# Helical contacts with the strands and loops of Cystatin-A3

A phenylalanine sits in a loop of Cystatin-A3 from *Dictyostelium discoideum*, offering its ring to a 78-residue minibinder. Around it, the site mixes nonpolar side chains with charged ones.

Target sequence: MTGGISPHPINATPEIQEITNTVKEQLEKKLGTNYSIFQAISYKKQLVNGMNYFIKVKTDNGYDHIRVYEAFKGTPNLVSVQQHKSLEDDITYF

Starting binder: DRLTPKEKREVQKEVRNRLRFARRFFRDALQQGMSPREARRLYREAQRLIRRARSVETKSELERVQAQAYAVMLRLMQ

Structure prediction before any mutation:
């Protein structure tokens, strides 16, 4: 059984920033770029057999939303990215 | 259906990780405005169910306990 995505953004915490940092290199390789700014702003979550995180990230070029899966065994992995977001764009399921 | 010693060791690791997730859920519930009394009640119930996995002997029992814990964690997301 999976729950829905949490309805309201949650302010990023140091723990969420650590998760965001863990997948930074994966995203850089995927997009062929390097970030000097990679700051988690807010996120939504979805309980699965683990956790999906949908994180709004401030980057050198604006904002991206990233989806990260963390299994209960506990290694976060990048799932997907939506580039070219604004600060005001709502985090949605993707 | 019986859990092997190796599988029981994996359950111990999984319990630690699930407890970490439950703590995040509790913290998030407070940030999102759930009353501290309700959040603490649900968090304690989730902890109890997650820890119960340490004492089960079969995969079927493990699945039932994990499903119960999962349902409580969904309530923390309300």
């Amino acid at each position: 059984m999976t729950g829905g995505i949490s309805p309201h953004p949650i302010n990023a915490t140091p723990e969420i920033q650590e998760i965001t940092n863990t997948v930074k290199e994966q995203l850089e390789k995927k997009l062929g770029t390097n970030y000097s700014i990679f700051q988690a702003i807010s996120y939504k979550k979805q309980l699965v057999n683990g956790m999906n995180y949908f994180i709004k990230v401030k980057t050198d070029n604006g904002y991206d939303h990233i989806r990260v899966y963390e299994a209960f065994k506990g290694t976060p992995n990048l799932v997907s990215v939506q580039q070219h977001k604004s600060l005001e764009d709502d985090i949605t399921y993707f | 259906d019986r859990l092997t010693p190796k599988e029981k060791r994996e359950v111990q690791k999984e319990v630690r990780n699930r407890l970490r997730f439950a703590r995040r859920f509790f913290r998030d519930a407070l940030q999102q405005g759930m009353s501290p009394r309700e959040a603490r009640r649900l968090y304690r119930e989730a902890q109890r169910l997650i820890r119960r996995a340490r004492s089960v002997e079969t995969k079927s029992e493990l699945e039932r306990v994990q499903a119960q814990a999962y349902a409580v964690m969904l309530r923390l997301m309300q």

At the start, the binder's first helix runs from this residue, target Phe72, past target Glu70, Glu15 and Lys45 to the loop carrying target Ile10. Its third helix lies against target Leu47. All structures and outcomes here are computed predictions, untested by experiment. Each round alters the parent sequence, meaning the best design so far.

## Round 1: Asn17Gln

Basically, Asn17Gln leaves predicted binding where it was, and the parent sequence stays. Binder Asn17, on helix 1, rests against target Phe72 and hydrogen-bonds to its backbone. The longer glutamine keeps the packing but bonds to target Glu70 instead, apparently an even trade.

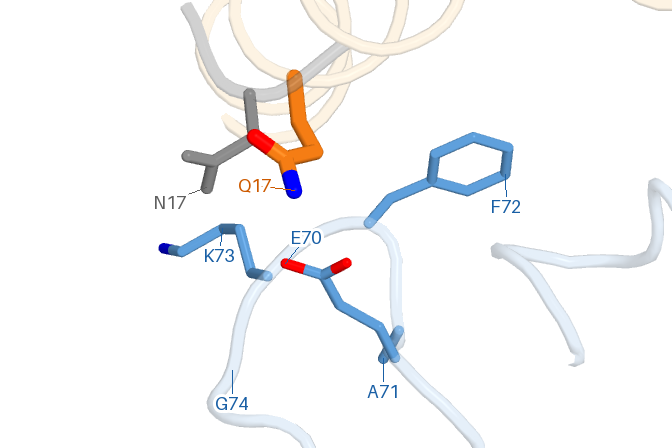
Asn17Gln, with the old side chain gray, the new one orange, and target residues including Glu70 and Phe72 blue. Only one of the repeated predictions is pictured each time, with dashes for its possible hydrogen bonds; some don't hold up in repeat predictions, and the text doesn't count them.

## Round 2: Arg20Lys, Gln32Gly and Tyr70Leu

In silico, Arg20Lys, Gln32Gly and Tyr70Leu together should lower affinity, so they are dropped. Binder Lys20 preserves the salt bridge to target Glu70. Glycine, however, gives up binder Gln32's hydrogen bond to the target Pro9 backbone and its contact with target Ile10. On helix 3, binder Leu70 still touches target Leu47 but cannot bond to its backbone, and it exchanges target Val48 for Phe72. The cost cannot be assigned to one change.

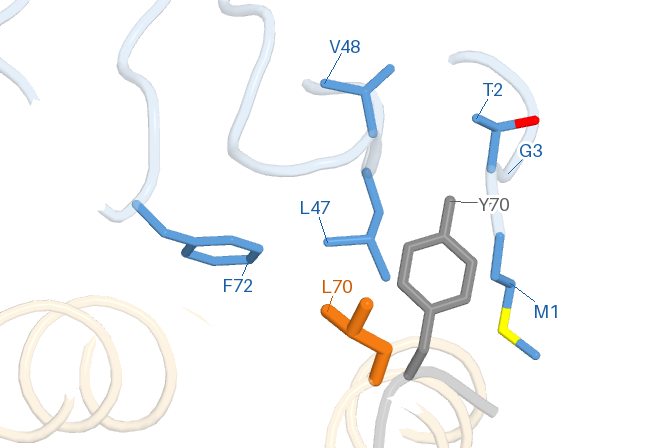
Tyr70Leu beside target Leu47, Val48 and Phe72.

## Round 3: Phe25Leu

Once Phe25Leu is made, the binder is expected to grip about as tightly as the parent sequence, which is retained. Binder Phe25, on helix 1, covers target Lys45, Leu47 and Met51 on the strands. Leucine no longer reaches target Leu47, which suggests that the ring's extra coverage adds little.

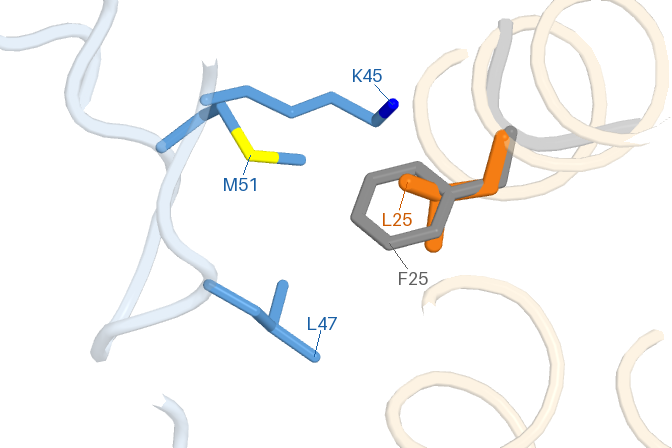
Phe25Leu facing target Lys45, Leu47 and Met51.

## Round 4: Tyr70Phe

Variant Tyr70Phe shows a computed gain in affinity and becomes the parent sequence. Without its hydroxyl, the ring loses a hydrogen bond to the target Leu47 backbone and contact with target Val48. It stays against target Leu47 and now meets the target's N-terminal Met1, Thr2 and Gly3. The new packing plausibly outweighs the lost bond.

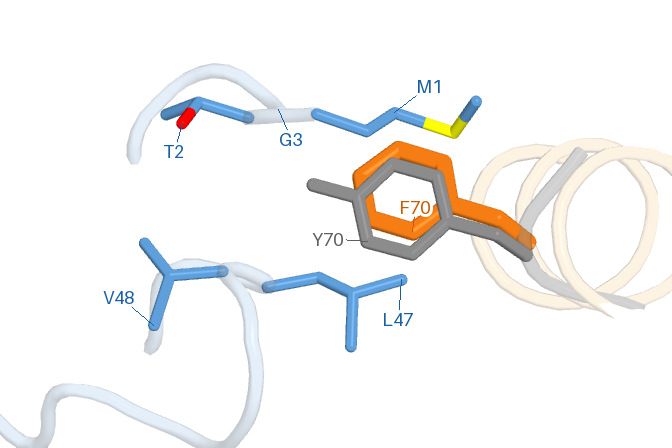
Tyr70Phe among target Met1, Thr2, Gly3, Leu47 and Val48.

## Round 5: Glu14Thr, Phe70Tyr and Met77Gln

It seems from the prediction that the Glu14Thr, Phe70Tyr and Met77Gln variant binds less strongly than the parent sequence, and it is set aside. Binder Thr14 settles against target Phe72, which glutamate only grazed, while binder Gln77 loses methionine's contact with target Lys45. Binder Tyr70 bonds to the target Val48 backbone and leaves target Thr2 and Gly3. Round 4 makes the restored hydroxyl a suspect, though the other changes may contribute.

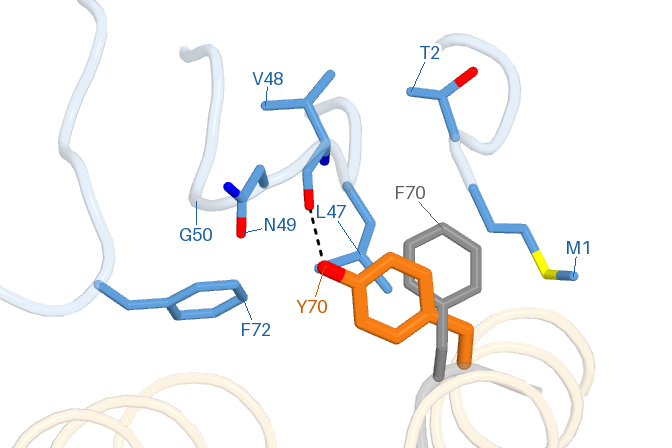
Phe70Tyr near target Met1, Leu47, Val48 and Phe72.

## Round 6: Phe25Asn

Phe25Asn pushes predicted binding sharply upward and is carried forward. A small amide that hydrogen-bonds to target Lys45 replaces the ring, and binder Met77 now meets target Leu47 and Met51, which the ring had covered. Since leucine brought no gain here, the likely advantage is a polar partner for the lysine, perhaps with more room for the methionine.

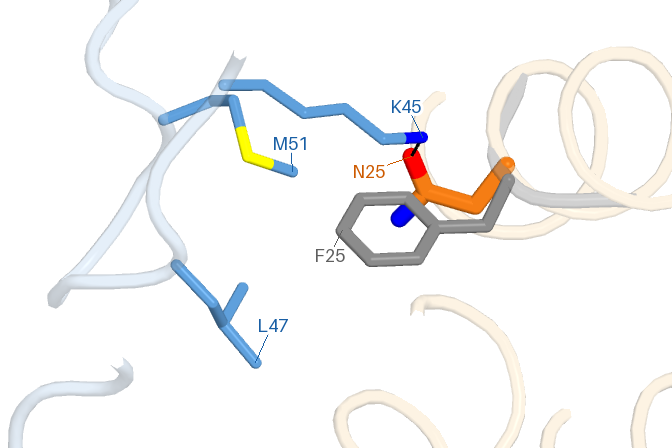
Phe25Asn opposite target Lys45, Leu47 and Met51.

## Round 7: Asn17Tyr, Arg24His and Phe70Val

In silico, Asn17Tyr, Arg24His and Phe70Val should lower affinity greatly, and none is kept. Binder Arg24, on helix 1, forms salt bridges with target Glu15 and Glu70 and a hydrogen bond with target Tyr53. Histidine, shorter and mostly uncharged, instead touches target Ile16 and bonds to target Tyr43. Binder Tyr17 trades the bond to the target Phe72 backbone for packing, and binder Val70 misses target Thr2 and Val48. Losing the arginine's network is a plausible cause, although it is not tested alone.

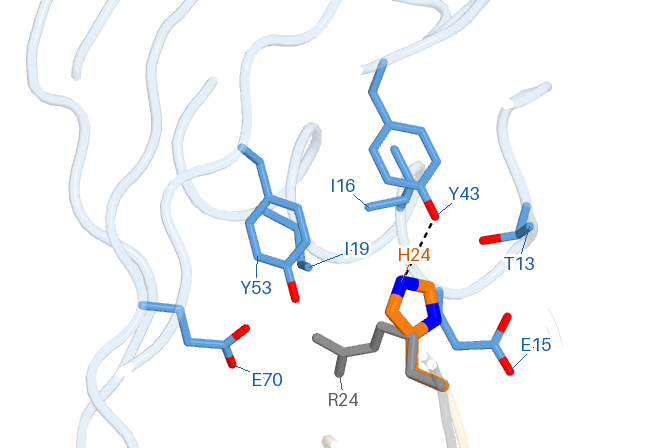
Arg24His amid target Glu15, Ile16, Tyr43, Tyr53 and Glu70.

## Round 8: Arg18Thr, Ala67Leu and Leu74Phe

Once Arg18Thr, Ala67Leu and Leu74Phe are made, the binder is predicted to grip far more loosely, so the parent sequence stands. Beforehand, binder Arg18 lies on target Phe72, binder Leu74 lies on target Leu47, and binder Ala67 just brushes target Met1. The variant cannot be placed reliably on the target, leaving no new contacts to explain the result. Crowding by two larger side chains on helix 3 is only a possibility.

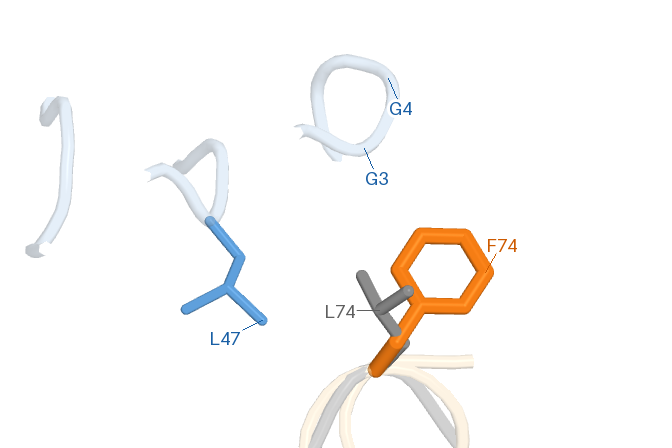
Leu74Phe with target Gly3, Gly4 and Leu47.

## Round 9: Arg18Val

For variant Arg18Val, the computed result is a loss in affinity, and arginine stays. Both side chains touch target Phe72 from helix 1. Elsewhere, binder Phe70 leaves target Val48 and binder Glu10 gains a salt bridge to target Lys73. These contacts do not clearly explain the loss. Valine may cover the ring less well than a long side chain, and its β-branching is generally unfavorable in helices.

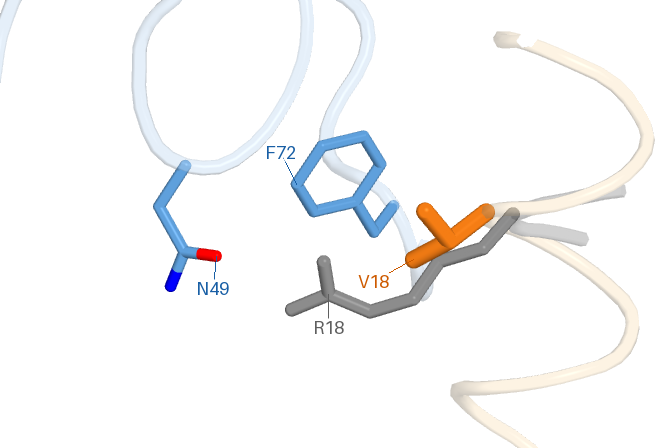
Arg18Val next to target Asn49 and Phe72.

## Round 10: Gln31Tyr

As modelled, the Gln31Tyr variant seems to bind less strongly than the parent sequence, and it is not adopted. Binder Gln31, late in helix 1, touches target Asn11 and hydrogen-bonds to its backbone. Tyrosine also touches and bonds to that residue and adds contact with target Ile10, so the loss has no obvious source. The glutamine's backbone bond may simply suit this loop better.

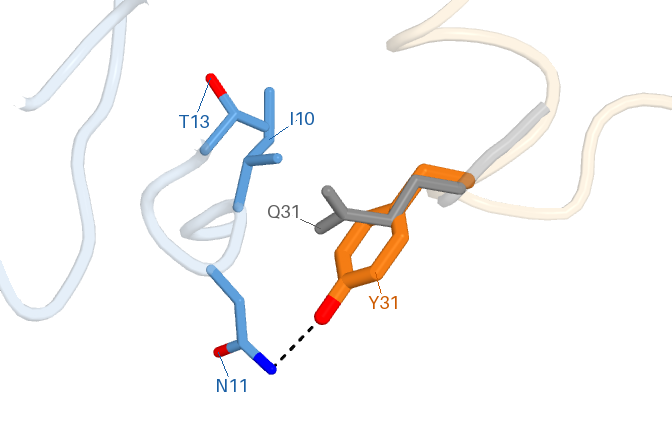
Gln31Tyr alongside target Ile10, Asn11 and Thr13.

## Round 11: Lys13Glu, Phe21Ile and Phe70Leu

Together, Lys13Glu, Phe21Ile and Phe70Leu push predicted binding upward, and all three enter the parent sequence. Binder Ile21 keeps the ring's contacts with target Met51, Glu70 and Phe72. Binder Leu70 holds target Met1 and Leu47 while exchanging target Thr2 and Val48 for Phe72. Binder position 13 makes no lasting contact either way, but its reversed charge may favor the approach of target Lys73, which now pairs with binder Glu10. No single change can be credited.

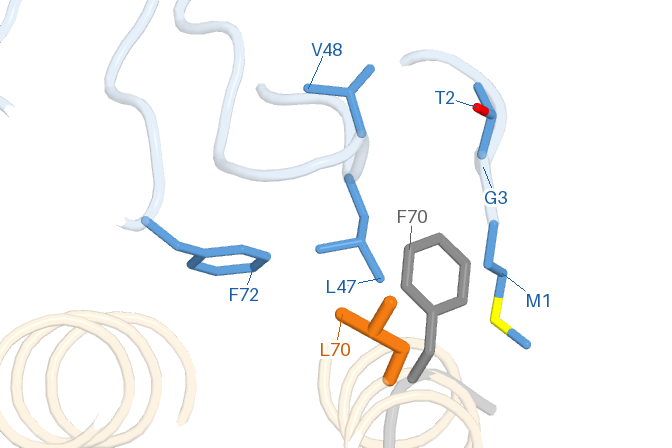
Phe70Leu among target Met1, Leu47, Val48 and Phe72.

## Round 12: Met77Ala

In silico, Met77Ala should not appreciably alter affinity, and methionine is retained. Binder Met77, near the end of helix 3, lies across target Lys45, Leu47 and Met51, whereas alanine scarcely reaches the lysine. That packing appears dispensable, or is offset as binder Asp28 closes on target Lys45 and binder Arg27 pairs with target Glu15.

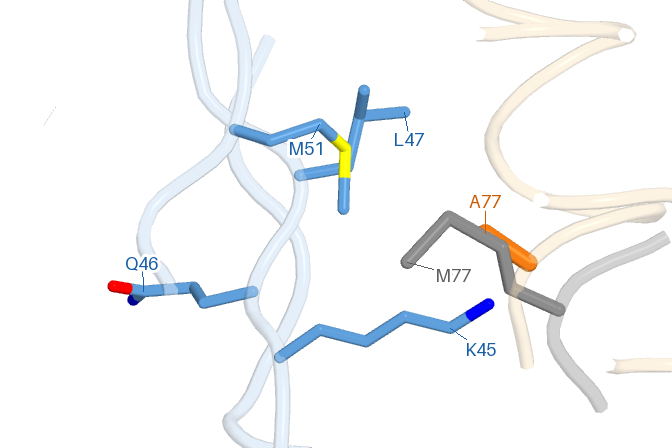
Met77Ala facing target Lys45, Leu47 and Met51.

## Round 13: Leu74Val

Once Leu74Val is made, the binder is expected to grip more loosely than the parent sequence, which stays in place. From helix 3, binder Leu74 contacts both target Met1 and Leu47, and valine, one carbon shorter, hardly reaches either. Binder Arg24 also loses its salt bridge to target Glu15. The simplest reading is that this nonpolar patch needs leucine's reach.

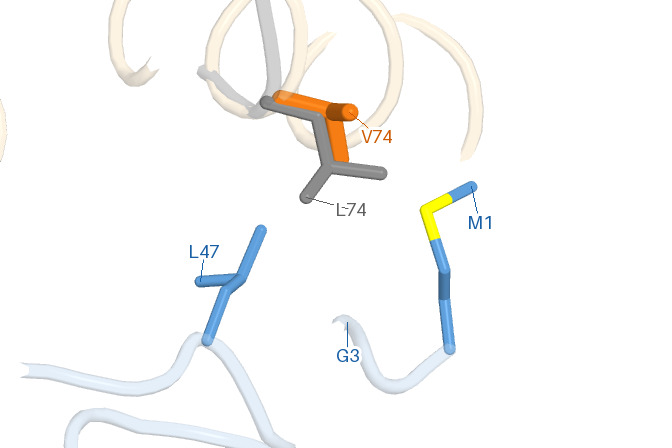
Leu74Val with target Met1, Gly3 and Leu47.

## Round 14: Asn17Leu

Variant Asn17Leu shows essentially no change in computed affinity, so asparagine remains. Leucine forfeits the hydrogen bond to the target Phe72 backbone but lies against both target Phe72 and Lys73. As with glutamine in round 1, that bond appears replaceable.

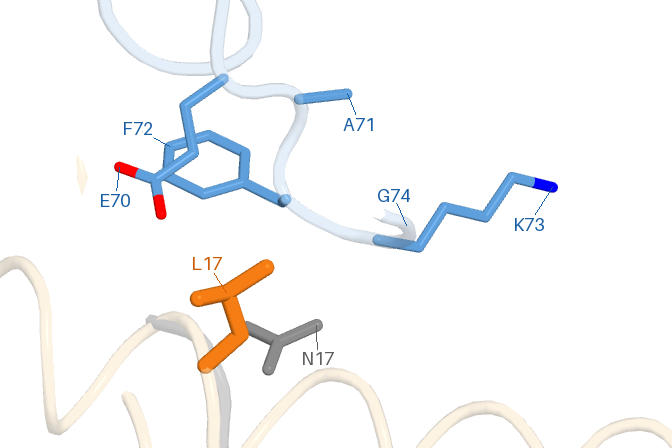
Asn17Leu beside target Glu70, Phe72 and Lys73.

## Round 15: Gln12Ala, Arg18Met and Met77Ala

It seems from the prediction that the Gln12Ala, Arg18Met and Met77Ala variant binds less strongly than the parent sequence, and it is discarded. Binder position 12 has no stable target contact before or after, and binder Ala77 again gives up the strand contacts. Binder Met18 touches target Phe72 as arginine did. Because Met77Ala alone was neutral and Arg18Val was costly, suspicion falls on Arg18Met, though a combined effect remains possible.

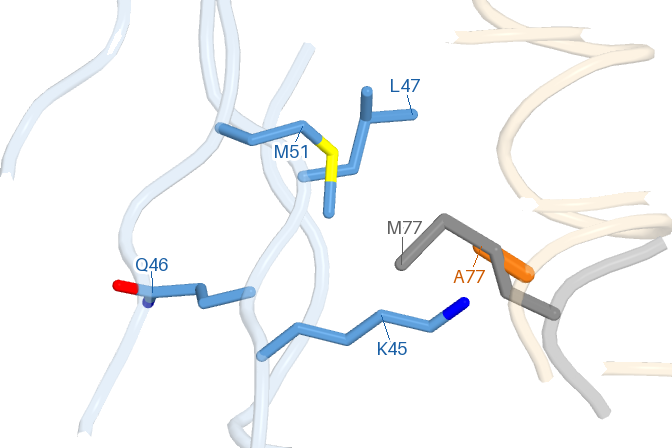
Met77Ala near target Lys45, Gln46, Leu47 and Met51.

## What the target asks of a binder

The best design is that of round 11, predicted to bind far better than the start. It carries Lys13Glu, Phe21Ile, Phe25Asn and Tyr70Leu.

Final binder: DRLTPKEKREVQEEVRNRLRIARRNFRDALQQGMSPREARRLYREAQRLIRRARSVETKSELERVQAQALAVMLRLMQ

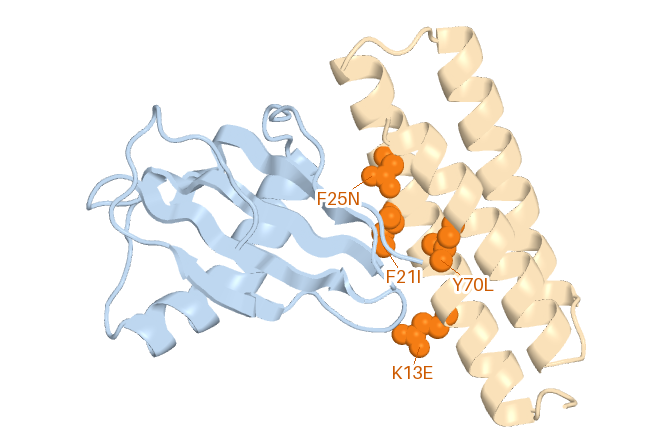
The final complex, with the target pale blue, the binder pale orange, and side chains that differ from the start as orange spheres.

Along helix 1, the predictions favor polar partners for the target's polar groups. The clearest case is a small amide at binder position 25, facing target Lys45. Binder Arg24 bridges target Glu15 and Glu70, while binder Gln31 and Gln32 bond to the loop backbone on either side of target Ile10. Of these three, only Gln31 is tested alone. Binder Asp28 pairs with target Lys45 but is never varied.

Around target Phe72, the favored design has arginine at binder position 18 and a nonpolar side chain at 21. Against target Met1 and Leu47, the predictions favor leucine at binder position 74 and a hydroxyl-free nonpolar residue at 70, either phenylalanine or, alongside the other round 11 changes, leucine. Binder position 17 tolerates glutamine or leucine, and 77 tolerates alanine.

The predictions argue against valine at binder positions 18 or 74, tyrosine at 31 or 70, and a bulky nonpolar residue at 25. With less certainty, they also disfavor giving up the arginine at 24.